Engineer: A tryptophan sits midway along the largely helical binding site of our target, an ESAT-6-like protein from Nocardia.

The target sequence is MVDYSRDFAFDIDELDQLISRSDGFIGFLADSLDGINNRIATIQQNWHGSAAVAQEDAYREWASGAAAVIDGLTQMYNAAVTARDAYSQAADTNLRMSGG

The starting two-helix minibinder is SPKEELIAALKALVAALKKALRFYKKRLRVFKTELRRYKRAKKAVIESSGDEEKEAELSESIALLEISIADLEAEIEATEEMIEAVEEAIEALS

The predicted pose of the binder on its target:
Amino acid sequence: MVDYSRDFAFDIDELDQLISRSDGFIGFLADSLDGINNRIATIQQNWHGSAAVAQEDAYREWASGAAAVIDGLTQMYNAAVTARDAYSQAADTNLRMSGG
Amino acid sequence: SPKEELIAALKALVAALKKALRFYKKRLRVFKTELRRYKRAKKAVIESSGDEEKEAELSESIALLEISIADLEAEIEATEEMIEAVEEAIEALS
């Protein structure tokens, strides 16, 4: 495995695109979850038949999975932003001051 | 290294997204099954009693299920697209 110029070419543009996509996806997922939650609450008020308990359990399983994805994306997004900021600062500060 | 940590995080994210996708697809199947049950119940009410209040209640639940199914389908598609994007980033970093 070789670790050189291809890695360098990925850095900033790919990070920016991934951050932008992640931010859009997090917003979309949060809006979708909220809408589904509101509609399920209304259906449960009007729900017929014996499946109300099973529906509640399945909803909680789904909501837990969605929450875990949002949390993972948020953590990855913050890590990517931090890495991008550290990379920019190191390139600007250390290269200029240390070796002219 | 920061690059190796980013790759590991991206791989973990793909695994989490695939797990969530499995939950979304299972949920979609449940909603579609419930939609069929509500439609059958509505037809039975119309054919037997004609109870207008029960018919309207079932119609509202059907409409809400249809909206929820559409939202879940869109979420599945968006999750599949996000998985592809993250896998491309992993490939480019590797």

Analyst: None of these binders has been made or assayed; structures and binding effects alike are predictions. Each round alters the template, the best binder so far, and only improvements carry forward.

Engineer: What comes of Leu6 to Trp, Tyr38 to Arg and Ala92 to Glu?

Analyst: They are predicted to diminish binding sharply. Leu6, on the binder's first helix, rests against target Leu15, while the other two only graze the target. The variant has no reliable placement, so the cause is unclear.

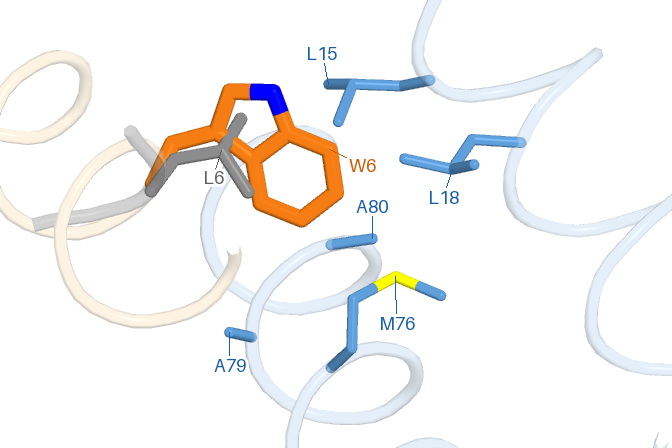
Leu6 to Trp near target Leu15 and Met76, with the old side chain gray, the new orange and target residues blue. Throughout, dashed lines are the polar contacts of just the one model drawn; the text follows the consensus of the predictions, so the two can differ.

Engineer: And Tyr24 to Ile, Asp71 to Asn and Glu75 to Trp?

Analyst: Predicted binding diminishes, and the docking is uncertain. In the template, these residues meet target Trp62, Arg39 and Ser32 respectively. Neutral Asn cannot keep Asp71's salt bridge, which may contribute.

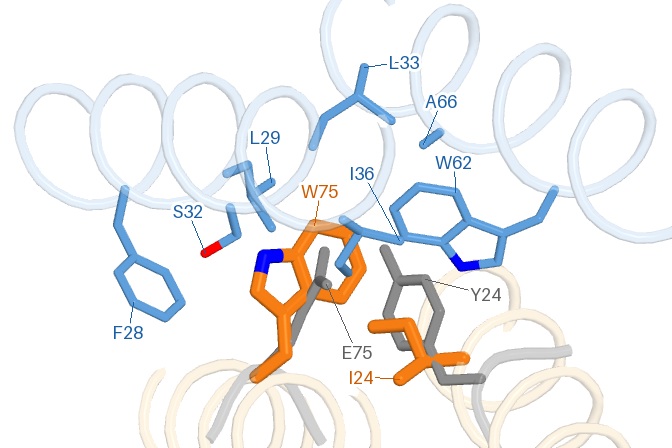
Glu75 to Trp and Tyr24 to Ile, with target Phe28, Ser32 and Trp62.

Engineer: What about Thr79 to Lys alone?

Analyst: It is predicted to diminish binding greatly. Thr79, on the second helix, lies against target Phe25. No dependable pose emerges, but a long, charged side chain probably suits that ring poorly.

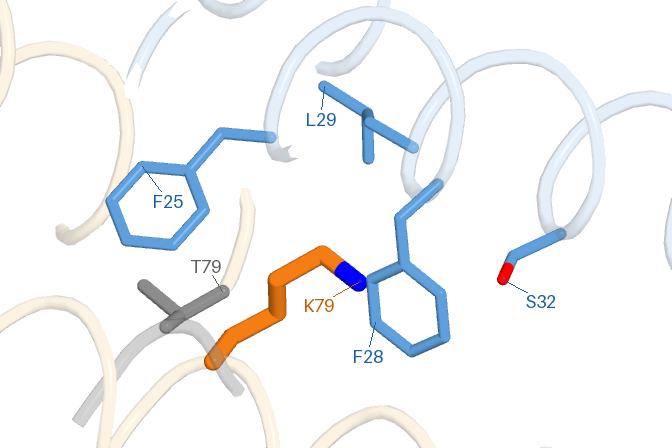
Thr79 to Lys beside target Phe25 and Phe28.

Engineer: One turn along, Met82 to Leu?

Analyst: This is predicted to boost binding, and it enters the template. Met touches target Arg21, Ser22 and Phe25; Leu keeps just Phe25. Perhaps the less flexible hydrophobe settles against the ring at lower cost.

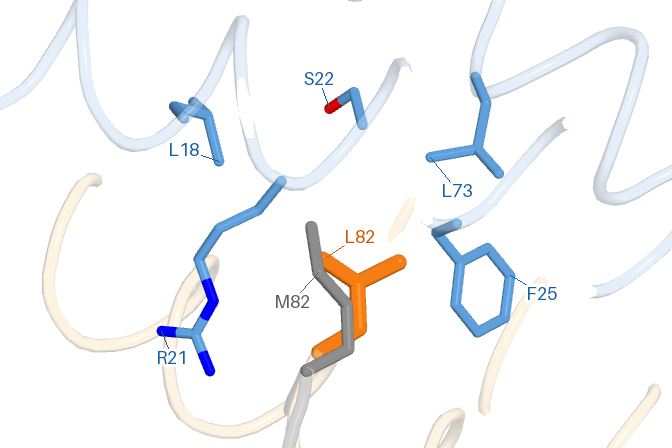
Met82 to Leu among target Arg21, Ser22 and Phe25.

Engineer: How does Leu93 to Lys fare?

Analyst: Modelled binding diminishes steeply. Near the binder's end, Leu brushes target Phe10, whereas Lys forms a salt bridge with target Asp11. These contacts don't explain the drop.

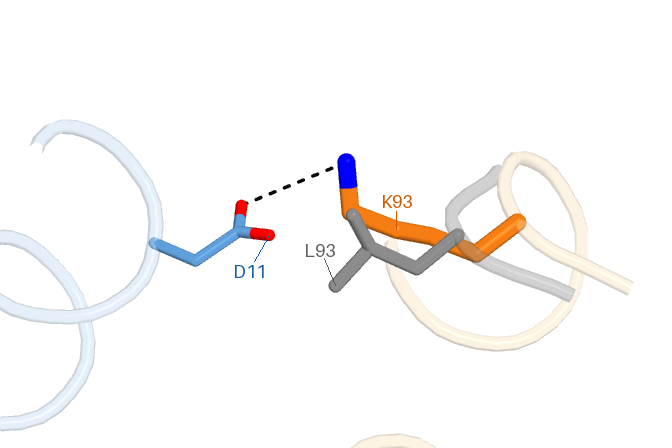
Leu93 to Lys by target Asp11, with the old binder laid onto the new pose.

Engineer: Ala20 to Gly, Tyr24 to Phe and Leu82 to Ala?

Analyst: Together they are predicted to diminish binding severely, leaving no trustworthy pose. Ala may be too short to cover target Phe25, Gly can loosen a helix, and position 24 loses its hydroxyl beside target Trp62. Their effects can't be separated.

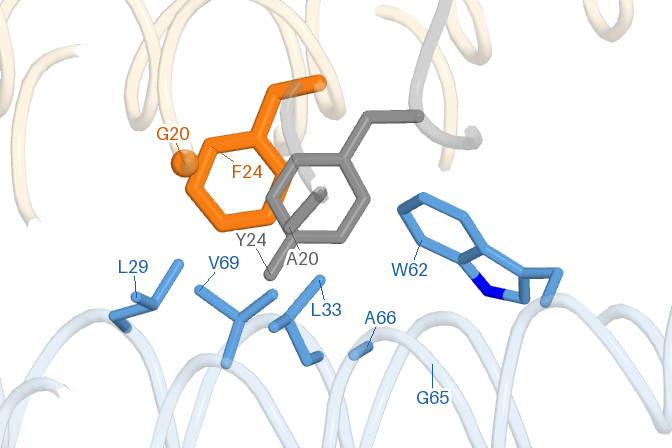
Tyr24 to Phe and Ala20 to Gly near target Trp62 and Val69.

Engineer: Suppose we take Leu6 to Val, Leu17 to Phe and Glu81 to Gln.

Analyst: Expected binding is much diminished. The leucines fit against hydrophobic target residues, Leu6 at Leu15 and nearby alanines, Leu17 at Val69. Resizing them may spoil that fit, though the variant's placement is unresolved.

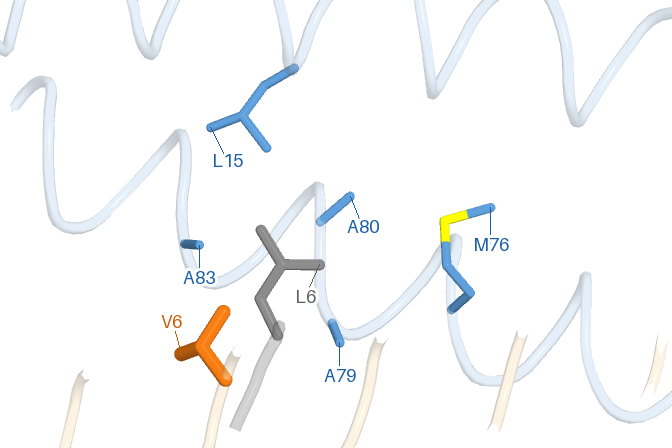
Leu6 to Val, overlaid on the earlier pose, with target Leu15, Ala79 and Ala83.

Engineer: What of Phe23 to Arg, Arg27 to Thr and Ala74 to Met?

Analyst: That round is predicted to diminish binding heavily, with no convincing complex. Binder Phe23 and Arg27 both lean on target Trp62, while Ala74 has no steady partner. Uncovering the tryptophan is one possible cost.

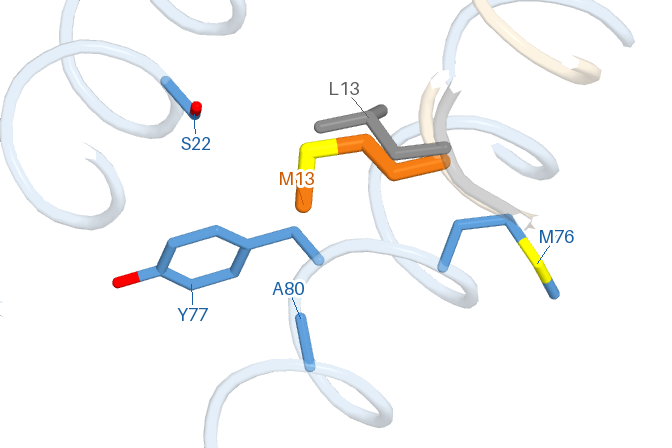
Arg27 to Thr and Phe23 to Arg, overlaid on the earlier pose, near target Ala58, Glu61 and Trp62.

Engineer: And Arg27 to Asn by itself?

Analyst: Predicted binding again diminishes sharply. Arg's long chain reaches target Ala58 and Trp62. Short, polar Asn probably cannot replace that packing, although its pose is uncertain.

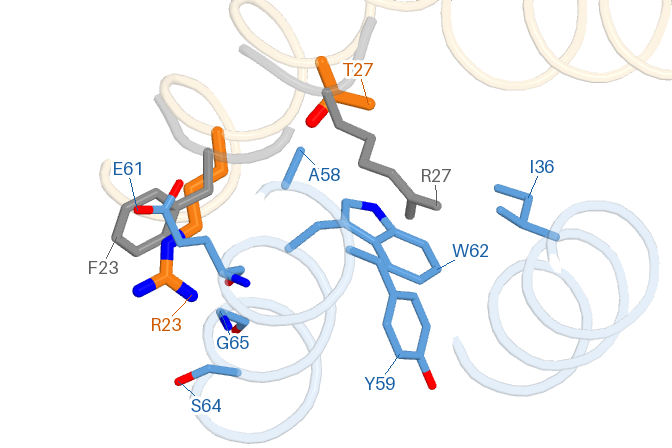
Arg27 to Thr and Phe23 to Arg.



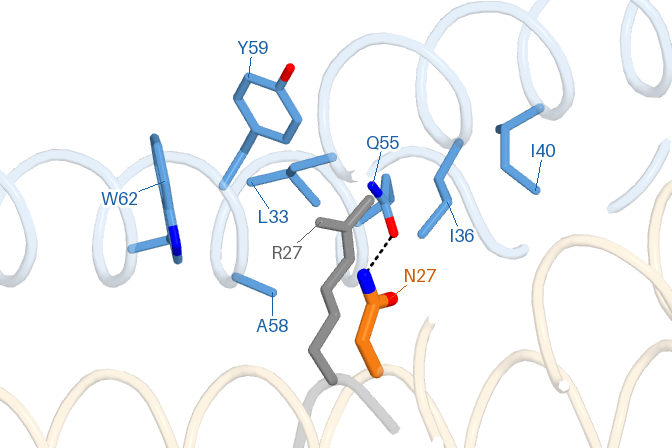
Arg27 to Asn facing target Ala58 and Trp62.

Engineer: Phe23 to His, Glu57 to Asn and Asp71 to Glu?

Analyst: They are predicted to diminish binding greatly, and the binder shifts. Glu71 keeps the salt bridge to target Arg39 but trades packing on Ile36 for a hydrogen bond to Ser32. His23 lacks Phe's contact with target Trp62, so lost hydrophobic contact may matter.

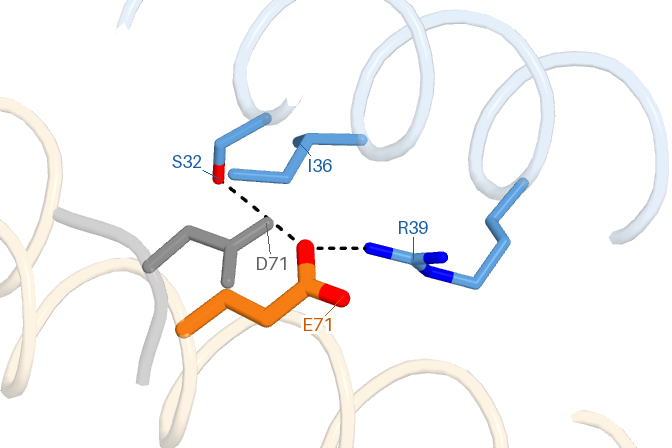
Asp71 to Glu with target Ser32, Ile36 and Arg39.

Engineer: What does Leu13 to Val do?

Analyst: It strongly diminishes computed binding. Both side chains touch target Gly72, Leu73 and Met76, so the contacts offer no explanation. Val is smaller and less favorable in helices; either could count.

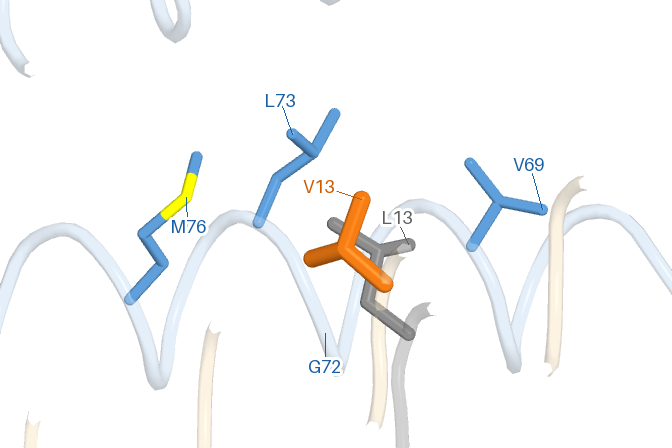
Leu13 to Val against target Gly72, Leu73 and Met76.

Engineer: Phe23 to Leu, Glu75 to Lys and Ala85 to Phe?

Analyst: Binding is predicted to diminish markedly. Leu23 loses target Trp62, and Lys75 leaves target Phe28 to lie against Leu29, Ser32 and Trp62, perhaps an awkward place for a charge. Phe85 gains target Gln17 and Leu18 without rescuing the combination.

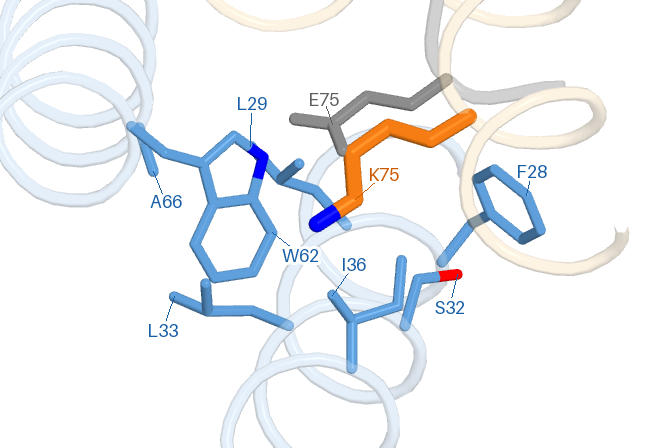
Glu75 to Lys among target Leu29, Ser32 and Trp62.

Engineer: How about Phe23 to Asp, Ser68 to Trp and Leu82 to Arg?

Analyst: These are predicted to diminish binding drastically, with no settled pose. Charges replace the hydrophobes at target Trp62 and Phe25, and bulky Trp replaces a serine hydrogen-bonded to target Arg39. Any could be responsible.

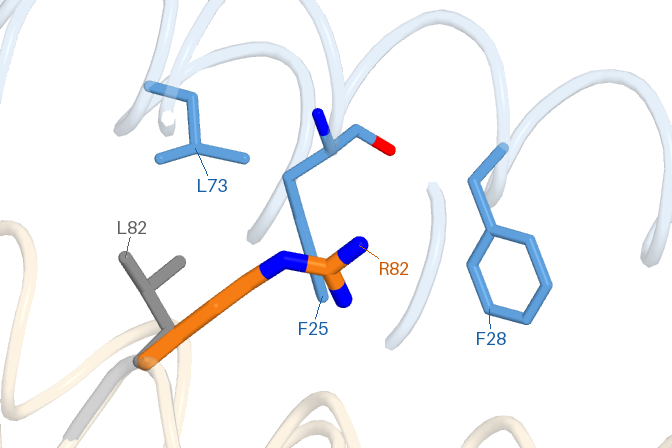
Leu82 to Arg, overlaid on the earlier pose, near target Phe25 and Phe28.

Engineer: Ala12 to Gly, Leu13 to Phe and Tyr24 to Leu?

Analyst: The trio is predicted to boost binding and joins the template. Phe13 keeps Leu's partners and adds target Ser22 and Val69. Position 24 moves from target Trp62 to Leu29 and Leu33, while binder Ala20 now meets that tryptophan. Position 12 has no steady contact either way. Fuller hydrophobic packing is plausible, but no substitution earns sole credit.

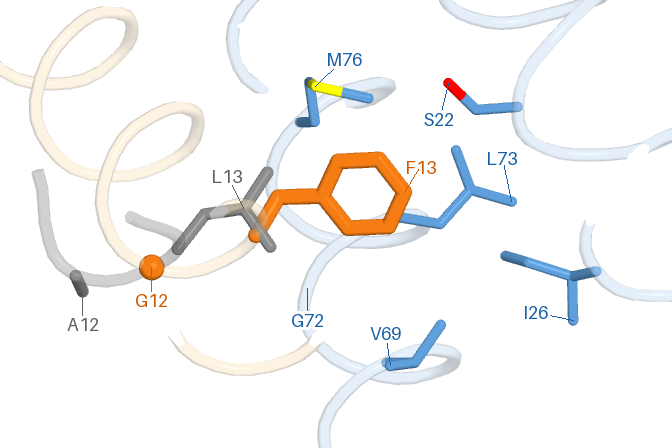
Leu13 to Phe and Ala12 to Gly, with target Ser22, Val69, Leu73 and Met76.

Engineer: Leu17 to Val, Arg22 to Ile and Thr79 to Gln?

Analyst: Modelled binding diminishes greatly, and the placement is unreliable. Ile cannot keep binder Arg22's salt bridge to target Glu61, and the other substitutions may disturb the fit around target Phe25.

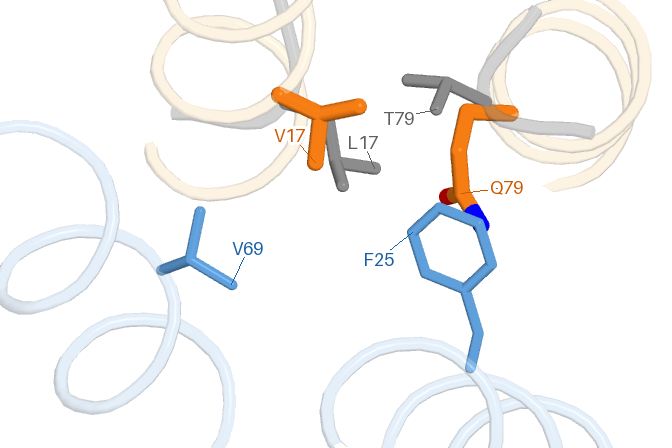
Thr79 to Gln and Leu17 to Val, overlaid on the earlier pose, by target Phe25 and Val69.

Engineer: What follows from Lys26 to Phe, Arg27 to Phe and Glu75 to Leu?

Analyst: A large predicted boost to binding, so all three enter the template. Phe27 lies against target Glu61 and Trp62, replacing Arg's hydrogen bonds to Asn37 and Gln55. Leu75 still touches target Phe28, Leu29 and Ser32, minus a hydrogen bond. Position 26 gives up its salt bridge to target Glu61. The binder shifts, gaining contacts at target Ala83, Tyr87 and Ala90 while shedding some others. Nonpolar side chains seem to suit this surface, though their shares are unknown.

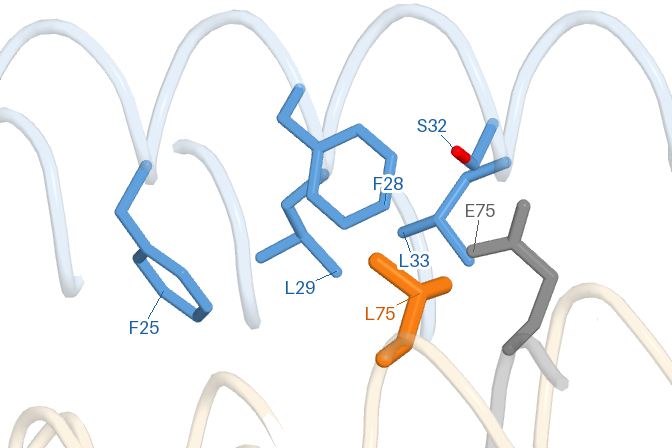
Glu75 to Leu beside target Phe28, Leu29 and Ser32.

Engineer: Tyr38 to Asp, Ser61 to Gly and Ala85 to Tyr?

Analyst: Predicted binding is essentially unchanged, so the template stays. Asp38 loses target Ile43, Trp47 and Gln55, and Gly61 loses a hydrogen bond to target Asn46. Tyr85 settles onto target Leu18 and Arg21, possibly compensating.

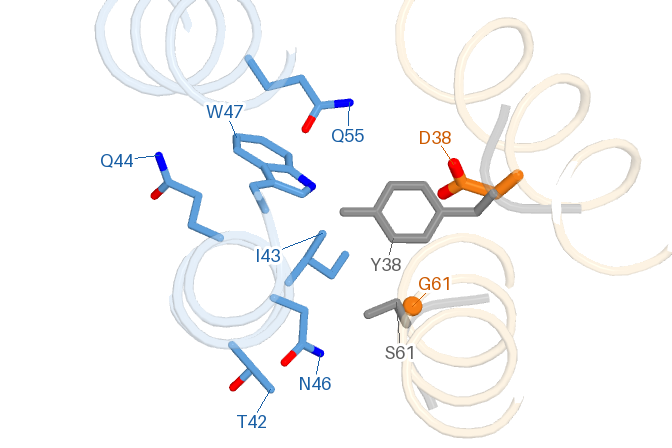
Tyr38 to Asp and Ser61 to Gly near target Ile43, Asn46 and Trp47.

Engineer: Phe23 to Ile, Leu24 to Asp and Glu81 to His?

Analyst: They are predicted to diminish binding sharply. In a shifted pose, Ile23 keeps target Trp62 but loses Gly65, Ala66 and Val69. Asp24 swaps packing on target Leu29 for a hydrogen bond to Trp62, perhaps burying a charge. His81 has no steady partner.

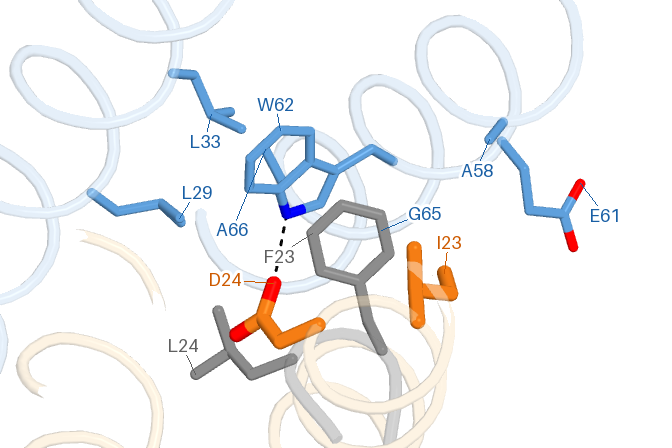
Phe23 to Ile and Leu24 to Asp, with target Leu29, Trp62 and Gly65.

Engineer: Which design comes out best?

Analyst: The one carrying Gly12, Phe13, Leu24, Phe26, Phe27, Leu75 and Leu82. Its interface is confidently modelled, and its predicted binding far exceeds the start's.

Its sequence is SPKEELIAALKGFVAALKKALRFLKFFLRVFKTELRRYKRAKKAVIESSGDEEKEAELSESIALLEISIADLEALIEATEELIEAVEEAIEALS

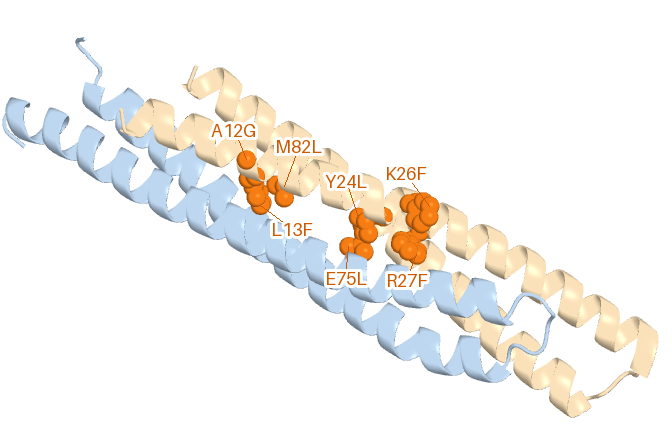
The final complex, target pale blue and binder pale orange, with side chains that differ from the start as orange spheres.

Engineer: So what does this target want?

Analyst: The predictions favor a long hydrophobic face: Phe23 and Phe27 around target Trp62, Phe13 against target Leu73 and Met76, Leu24 and Leu75 at target Leu29, and Thr79 and Leu82 on target Phe25. Binder Ser68 and Asp71 remain polar partners for target Arg39. Among the gains, only Leu82 is isolated. The predictions disfavor shortening binder positions 13 and 27, Lys at 79 or 93 and, judging from combined substitutions, replacing Phe23 or putting charges into the hydrophobic face.